Interviewer: What surface does this minibinder cover on its target, an HxlR family transcriptional regulator?

Target: MAVGIQAEGHPGGARRDGFHSDCPGRVLFRHVANRWGVLILTALRHGPLRFAALRDGVDGISEKMLSRNLRDLVRDGLVHREVEPTTPPGVTYSLTPLGEQLAARVHGLLTWVGDHTPDVLAARRRHDEARP

Starting binder: SERAALKRKIEIARQFYEDAVAELEEFKRTHPNTEATQNERFILVLLVLAHRSTYERLLKEWQ

Predicted starting complex, target first:
């Protein structure tokens, strides 16, 4: 939008609301709002995995969908793809430091659910008992 | 005691985890893996992961 404008009271600059289609924040939310991104990040928390191991460990994913999601995660700097000099050559996927930070937040949400399911059920019982 | 309270938390977490696993396995037996069933299947997988996480953490505290 604005190009270096010194308009009265208007600083020039790009918008930073994070809701435009090209915003990195929107891309990152697509990974965590996407079932495959969540499951792939979670699976990689325990160390590097080969493609077949990821496919087998991510319930219900097709090879096409796994390949697409891995490509996007690598592009965004969350997953590292490495070709290992083995015979035959192997490809291994692992979390980058940035990907580890994101995966830890996703794991924290899962842990919160596990930790607090009893609390939520108790609250629901209290609410339901108080209804006329 | 703190140890008795932790033991009770472990038993509760074990039950939620085992129930989540059983529910996912029953869903997989009764529903094809299609676009129409993938969202519910995903939720069930998340529940297994969530309750496993809590259960394993509490077991670690016990030791």
């Amino acid at each position: 939008m604005a190009v270096g404008i010194q308009a009265e009271g208007h600083p020039g600059g790009a918008r930073r609301d994070g809701f435009h289609s090209d915003c990195p924040g929107r891309v990152l939310f697509r990974h965590v709002a996407n079932r495959w991104g969540v499951l792939i990040l979670t699976a990689l928390r325990h160390g590097p995995l080969r493609f077949a191991a990821l496919r087998d460990g991510v319930d219900g994913i097709s090879e096409k969908m796994l390949s697409r999601n891995l490509r996007d995660l690598v592009r965004d700097g969350l997953v590292h793809r490495e070709v290992e000099p083995t015979t035959p050559p192997g490809v291994t996927y692992s979390l980058t430091p940035l990907g580890e930070q994101l995966a830890a937040r996703v794991h924290g949400l899962l842990t919160w659910v596990g930790d607090h399911t009893p609390d939520v059920l108790a609250a629901r019982r209290r609410h339901d008992e108080a209804r006329p | 005691s703190e140890r008795a309270a932790l033991k009770r938390k472990i038993e509760i977490a074990r039950q939620f985890y085992e129930d989540a696993v059983a529910e996912l396995e029953e869903f997989k037996r009764t529903h094809p893996n299609t676009e129409a069933t993938q969202n519910e299947r995903f939720i069930l997988v998340l529940l297994v992961l969530a309750h496993r996480s809590t259960y394993e953490r509490l077991l670690k505290e016990w030791q």

Designer: A mostly helical one. The target offers hydrophobic Val38, Leu39, Leu110 and Val113, along with charged Arg35, Asp59 and Asp115, and the binder's second helix makes most of the contacts. All structures and binding changes here are computed rather than measured.

Interviewer: What if binder arginine 41 goes to leucine, phenylalanine 42 to leucine and histidine 51 to tryptophan?

Designer: On the target, Arg41 pairs with Asp59, Phe42 rests against Arg35, Val38 and Leu39, and His51 meets Thr117. The variant ranks far worse, with no reliable bound structure. Losing the salt bridge and aromatic packing may contribute.

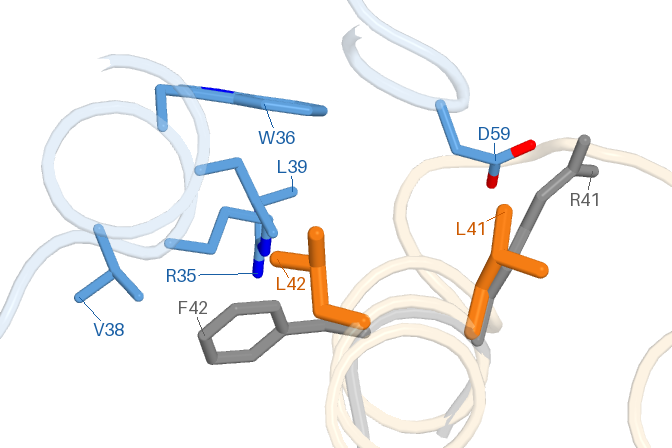
Phenylalanine 42 to leucine and arginine 41 to leucine are overlaid on the earlier pose, old side chains gray and new orange, with target residues including Arg35, Leu39 and Asp59 blue. These views use one predicted model apiece and draw its polar contacts as dashes; the text counts only contacts that most of the models share.

Interviewer: And lysine 28 to alanine, asparagine 33 to aspartate and alanine 50 to valine?

Designer: Lys28 pairs with target Asp59, loop residue Asn33 grazes target Gly60, and Ala50 sits against target Leu110 and Val113. The combination is computed to be highly unfavorable, and its placement is uncertain. Charge loss or crowding could be responsible.

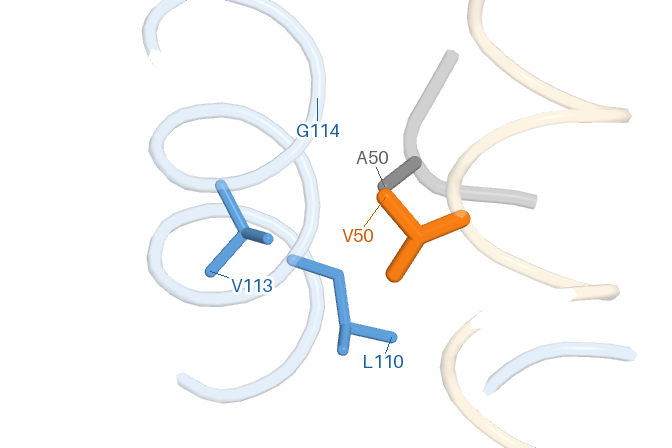
Alanine 50 to valine is shown beside target Leu110, Val113 and Gly114.

Interviewer: Glutamine 38 to lysine with alanine 50 to methionine?

Designer: Gln38 hydrogen-bonds to target Arg35 and touches neighboring Trp36. This variant is far less likely to bind, by the model, and has no clear pose. Lysine may repel the arginine, and methionine may not fit.

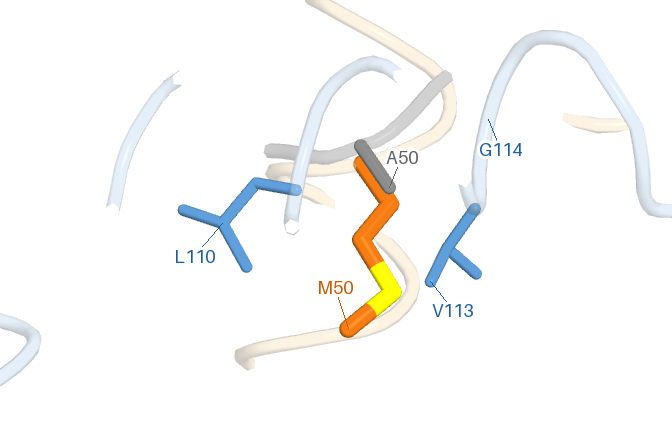
Alanine 50 to methionine appears with target Leu110, Val113 and Gly114.

Interviewer: What about alanine 50 to tyrosine alone?

Designer: Replacing just that methyl against target Leu110 and Val113 makes predicted affinity decrease sharply. No dependable complex emerges. The helices probably lie too close here to admit a ring.

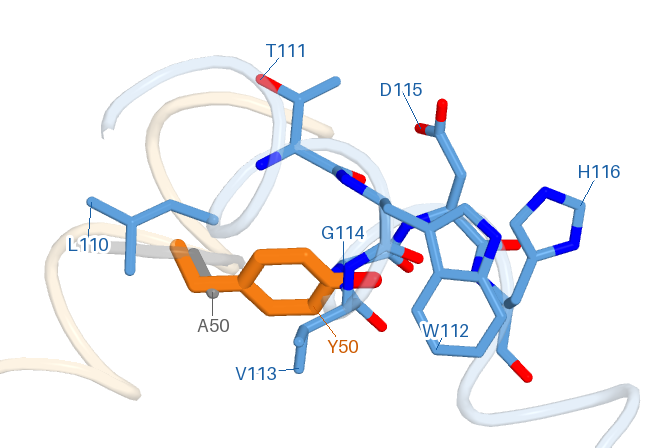
Alanine 50 to tyrosine is overlaid on the earlier pose near target Leu110, Val113 and Gly114.

Interviewer: Arginine 41 to lysine with phenylalanine 42 to tyrosine?

Designer: The originals engage target Asp59 and the patch around target Val38. The pair ranks worse, leaving the new contacts uncertain. Lysine's shorter reach or tyrosine's added hydroxyl might be the cost.

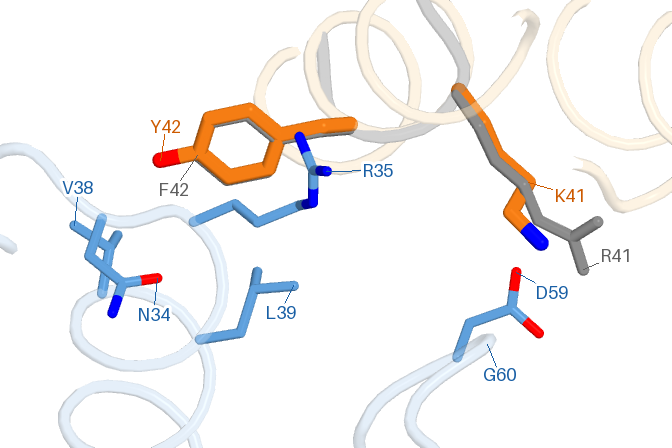
Phenylalanine 42 to tyrosine and arginine 41 to lysine appear with target Arg35, Val38, Leu39 and Asp59.

Interviewer: Lysine 28 to arginine, arginine 41 to histidine and leucine 49 to glutamine?

Designer: The first two positions form salt bridges with target Asp59, while Leu49 leans on target Leu110. The set is predicted to be very harmful, with no trustworthy pose. It plausibly weakens both charge pairing and hydrophobic contact.

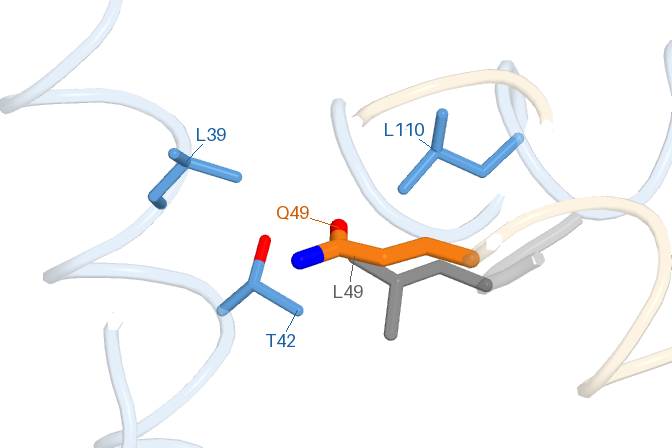
Leucine 49 to glutamine is shown near target Leu39, Thr42 and Leu110.

Interviewer: How about alanine 50 to tryptophan, threonine 54 to histidine and arginine 57 to tyrosine?

Designer: Further along the helix from Ala50, Thr54 touches target Gly114 and hydrogen-bonds to target Asp115, which also pairs with Arg57. Predicted affinity decreases greatly, and the binder's position is unresolved. Three rings may force the helices apart.

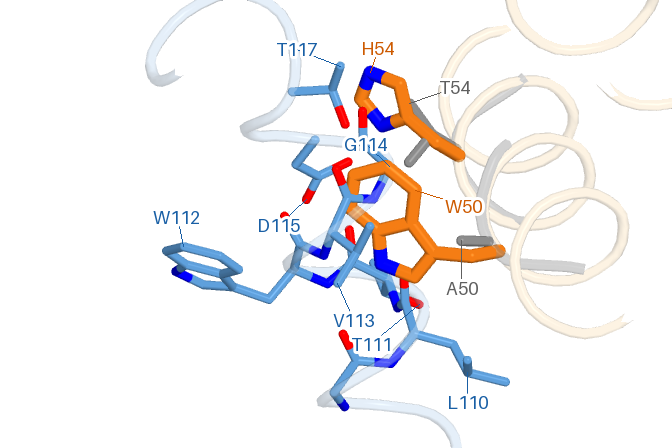
Alanine 50 to tryptophan and threonine 54 to histidine are overlaid on the earlier pose near target Leu110, Gly114 and Asp115.

Interviewer: And arginine 57 to lysine alone?

Designer: Exchanging this partner of target Asp115 is computed to be favorable, giving the best design so far. Lys57 keeps the salt bridge, so the contacts don't explain the gain.

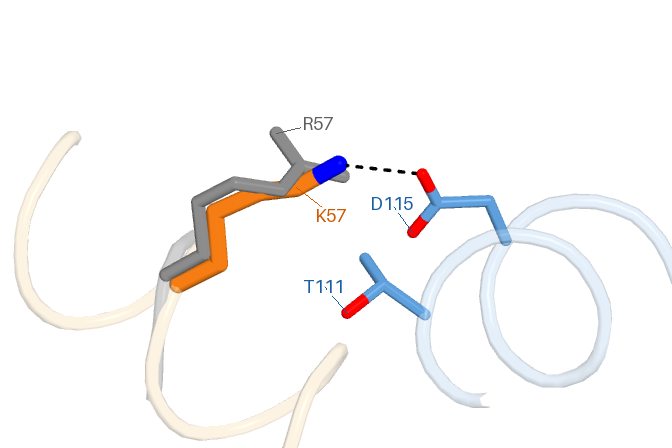
Arginine 57 to lysine appears beside target Thr111 and Asp115.

Interviewer: On that design, isoleucine 43 to tyrosine and serine 53 to asparagine?

Designer: Ile43 has no lasting target contact, while Ser53 hydrogen-bonds to target His107 and Thr111 and rests on the latter. The pair is predicted to be helpful, and both swaps carry forward. Asn53 keeps those contacts and adds packing against His107. That may explain the gain, though Tyr43, still without a steady partner, could contribute indirectly.

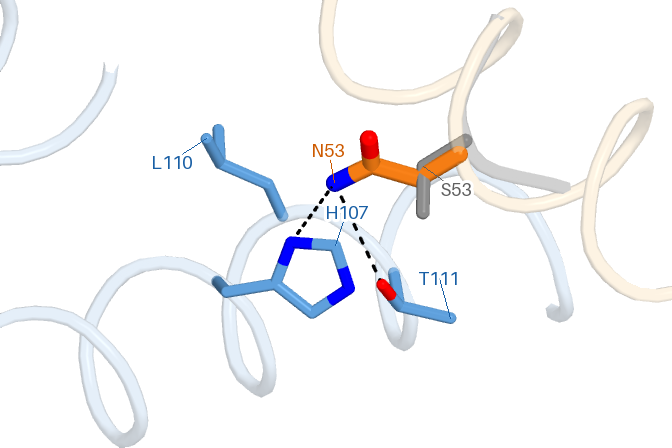
Serine 53 to asparagine is shown with target His107, Leu110 and Thr111.

Interviewer: What about phenylalanine 16 to valine?

Designer: From the first helix, Phe16 covers target Thr117, Pro118 and Leu121. The variant ranks far worse than the best design so far. Valine loses that patch, probably for lack of reach. New contacts, from Leu49 to target Thr42 and from Asn53 to the backbone of target His107, don't compensate.

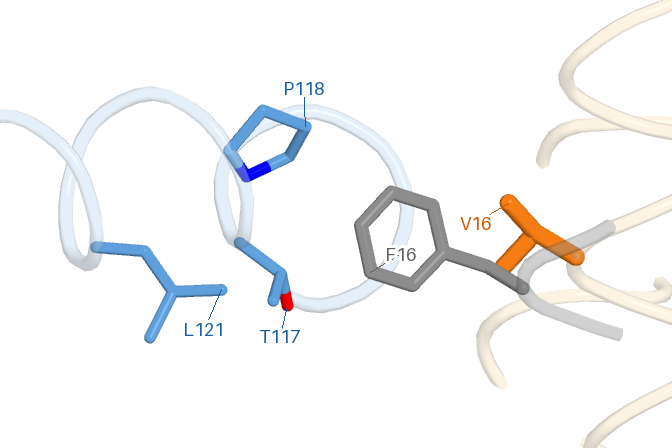
Phenylalanine 16 to valine appears with target Thr117, Pro118 and Leu121.

Interviewer: Tyrosine 17 to phenylalanine, asparagine 39 to glutamate and valine 45 to isoleucine?

Designer: Tyr17 has no regular target partner, Asn39 hydrogen-bonds to target Arg35, and Val45 touches target Asp59. The set is predicted to be harmless but no real help, and isn't kept. Glu39 only brushes Arg35, while Ile45 also reaches target Leu39, so small effects may cancel.

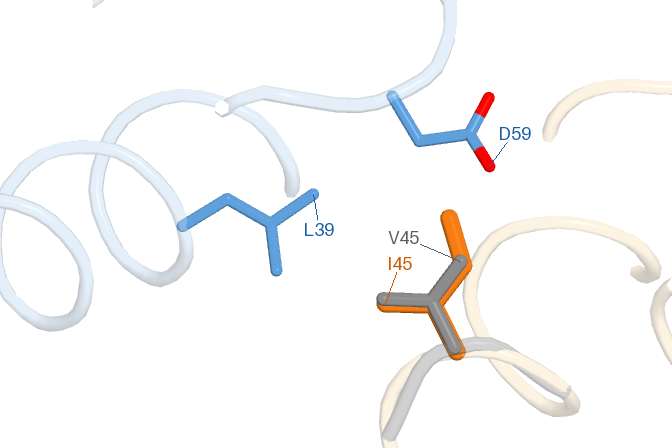
Valine 45 to isoleucine is shown beside target Leu39 and Asp59.

Interviewer: Arginine 41 to lysine, alanine 50 to glycine and lysine 57 to alanine?

Designer: These positions supply salt bridges to target Asp59 and Asp115, plus the methyl against target Leu110. The variant is much less likely to bind, by the model, and lacks a convincing pose. Ala57 cannot pair with a charge, and glycine may loosen the helix.

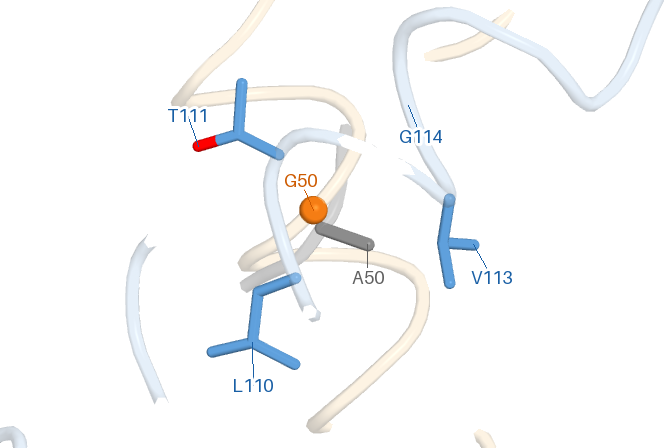
Alanine 50 to glycine appears near target Leu110, Val113 and Gly114.

Interviewer: Valine 45 to tyrosine with lysine 57 to arginine?

Designer: Val45 meets target Asp59, and Lys57 target Asp115. The change is computed to be strongly unfavorable. Arg57 keeps the salt bridge, but Tyr45 shifts to target Leu39, and binder Asn53 and Thr54 lose their hydrogen bonds to target Thr111. The ring may displace the helix, and the reversion undoes an earlier gain.

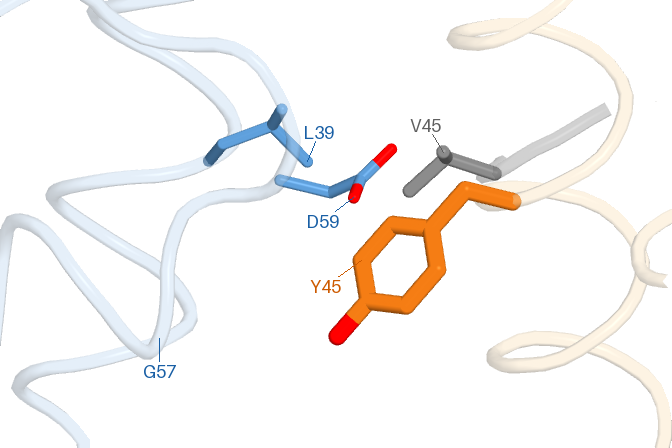
Valine 45 to tyrosine is shown with target Leu39, Gly57 and Asp59.

Interviewer: Glutamine 38 to threonine and histidine 51 to threonine?

Designer: Gln38 hydrogen-bonds to target Arg35, and His51 lies against target Thr117. Predicted affinity decreases steeply. Thr38 merely skims Arg35 and Thr51 hardly reaches target Gly114, suggesting that threonine is too short.

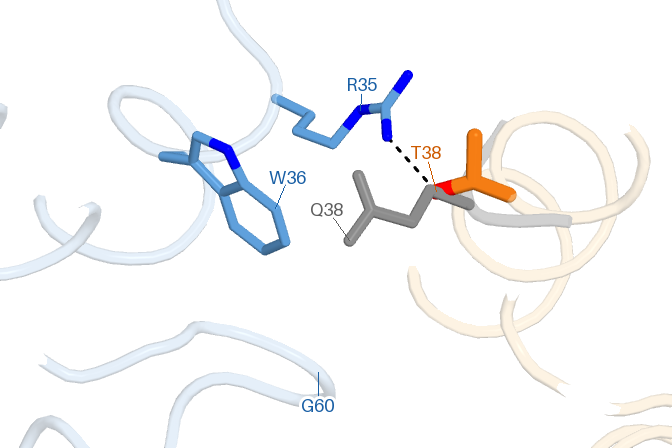
Glutamine 38 to threonine appears near target Arg35, Trp36 and Gly60.

Interviewer: Phenylalanine 16 to histidine, glutamine 38 to histidine and arginine 41 to lysine?

Designer: The originals contact the target's Pro118 patch, Arg35 and Asp59, respectively. This variant ranks far worse and cannot be placed reliably. Disturbing three contact sites together may be too much.

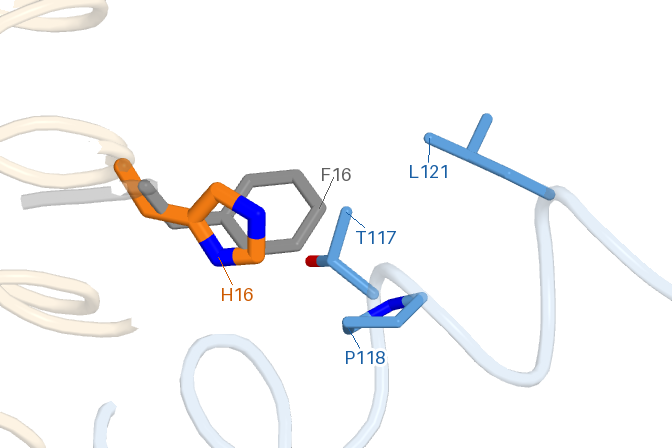
Phenylalanine 16 to histidine is shown beside target Thr117, Pro118 and Leu121.

Interviewer: Isoleucine 12 to glutamate, arginine 14 to lysine and leucine 47 to glycine?

Designer: Ile12, in the first helix, grazes target Pro118, and the others have no consistent target contact. Predicted affinity increases, and all three swaps stay. Glu12 now rests against Pro118, and binder Asn33 settles onto target Gly60. Lys14 and Gly47 still lack steady target partners. The binder may seat a little differently, but no single swap can take the credit.

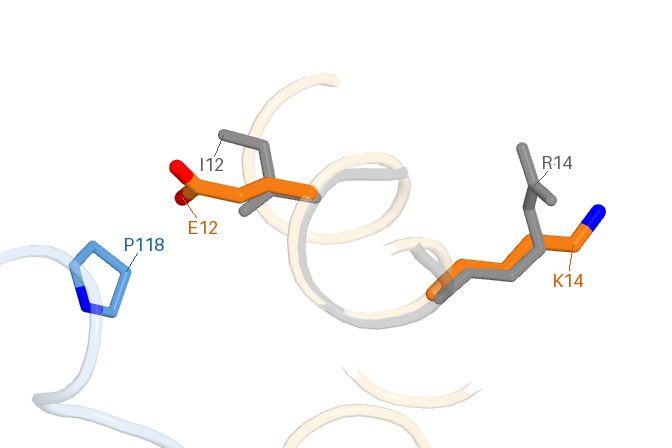
Isoleucine 12 to glutamate and arginine 14 to lysine appear with target Pro118.

Interviewer: And asparagine 39 to glutamate alone?

Designer: Asn39 hydrogen-bonds to target Arg35. With the swap, predicted affinity is about unchanged, and asparagine stays. Glu39 makes only glancing contact despite its opposite charge, suggesting that this hydrogen bond is dispensable.

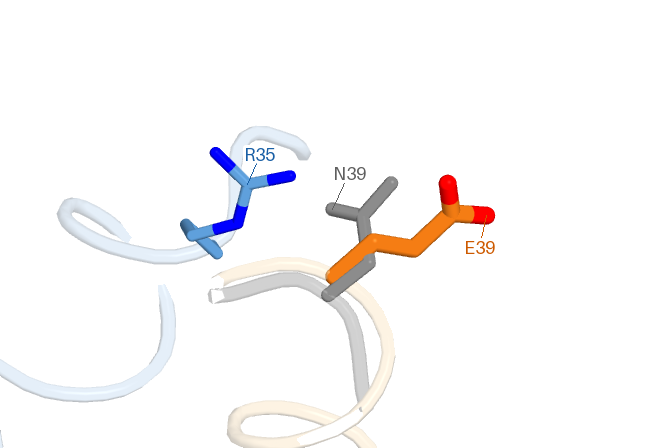
Asparagine 39 to glutamate is shown beside target Arg35.

Interviewer: Which design is best overall?

Designer: The one carrying Glu12, Lys14, Tyr43, Gly47, Asn53 and Lys57. It ranks far better than the start, with a confidently predicted interface.

Its sequence: SERAALKRKIEEAKQFYEDAVAELEEFKRTHPNTEATQNERFYLVLGVLAHRNTYEKLLKEWQ

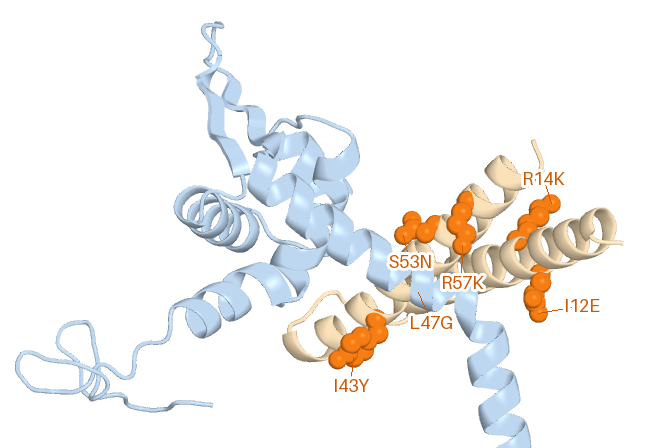
The final complex shows the target in pale blue and the binder in pale orange, with changed side chains as orange spheres.

Interviewer: So what does this target want from a binder?

Designer: The predictions favor a close-fitting helix with a hydrophobic center: Phe42 on target Val38 and Leu39, and Leu46, Leu49 and small Ala50 around target Leu110. Aromatic Phe16 covers the target's Pro118 patch, with His51 on adjacent Thr117.

Around these, they favor positive Lys28 and Arg41 at target Asp59, and Lys57 at target Asp115. Polar side chains supply hydrogen bonds: Gln38 to target Arg35, Asn53 to target His107 and Thr111, and Thr54 to target Thr111 and Asp115. Binder position 39 looks more forgiving.

The clearest things to avoid in the binder are a bulky ring at 50 and a short side chain at 16. Replacing Gln38, Arg41, Phe42 or His51, or putting tyrosine at 45, also looks risky, though that evidence comes only from combined swaps.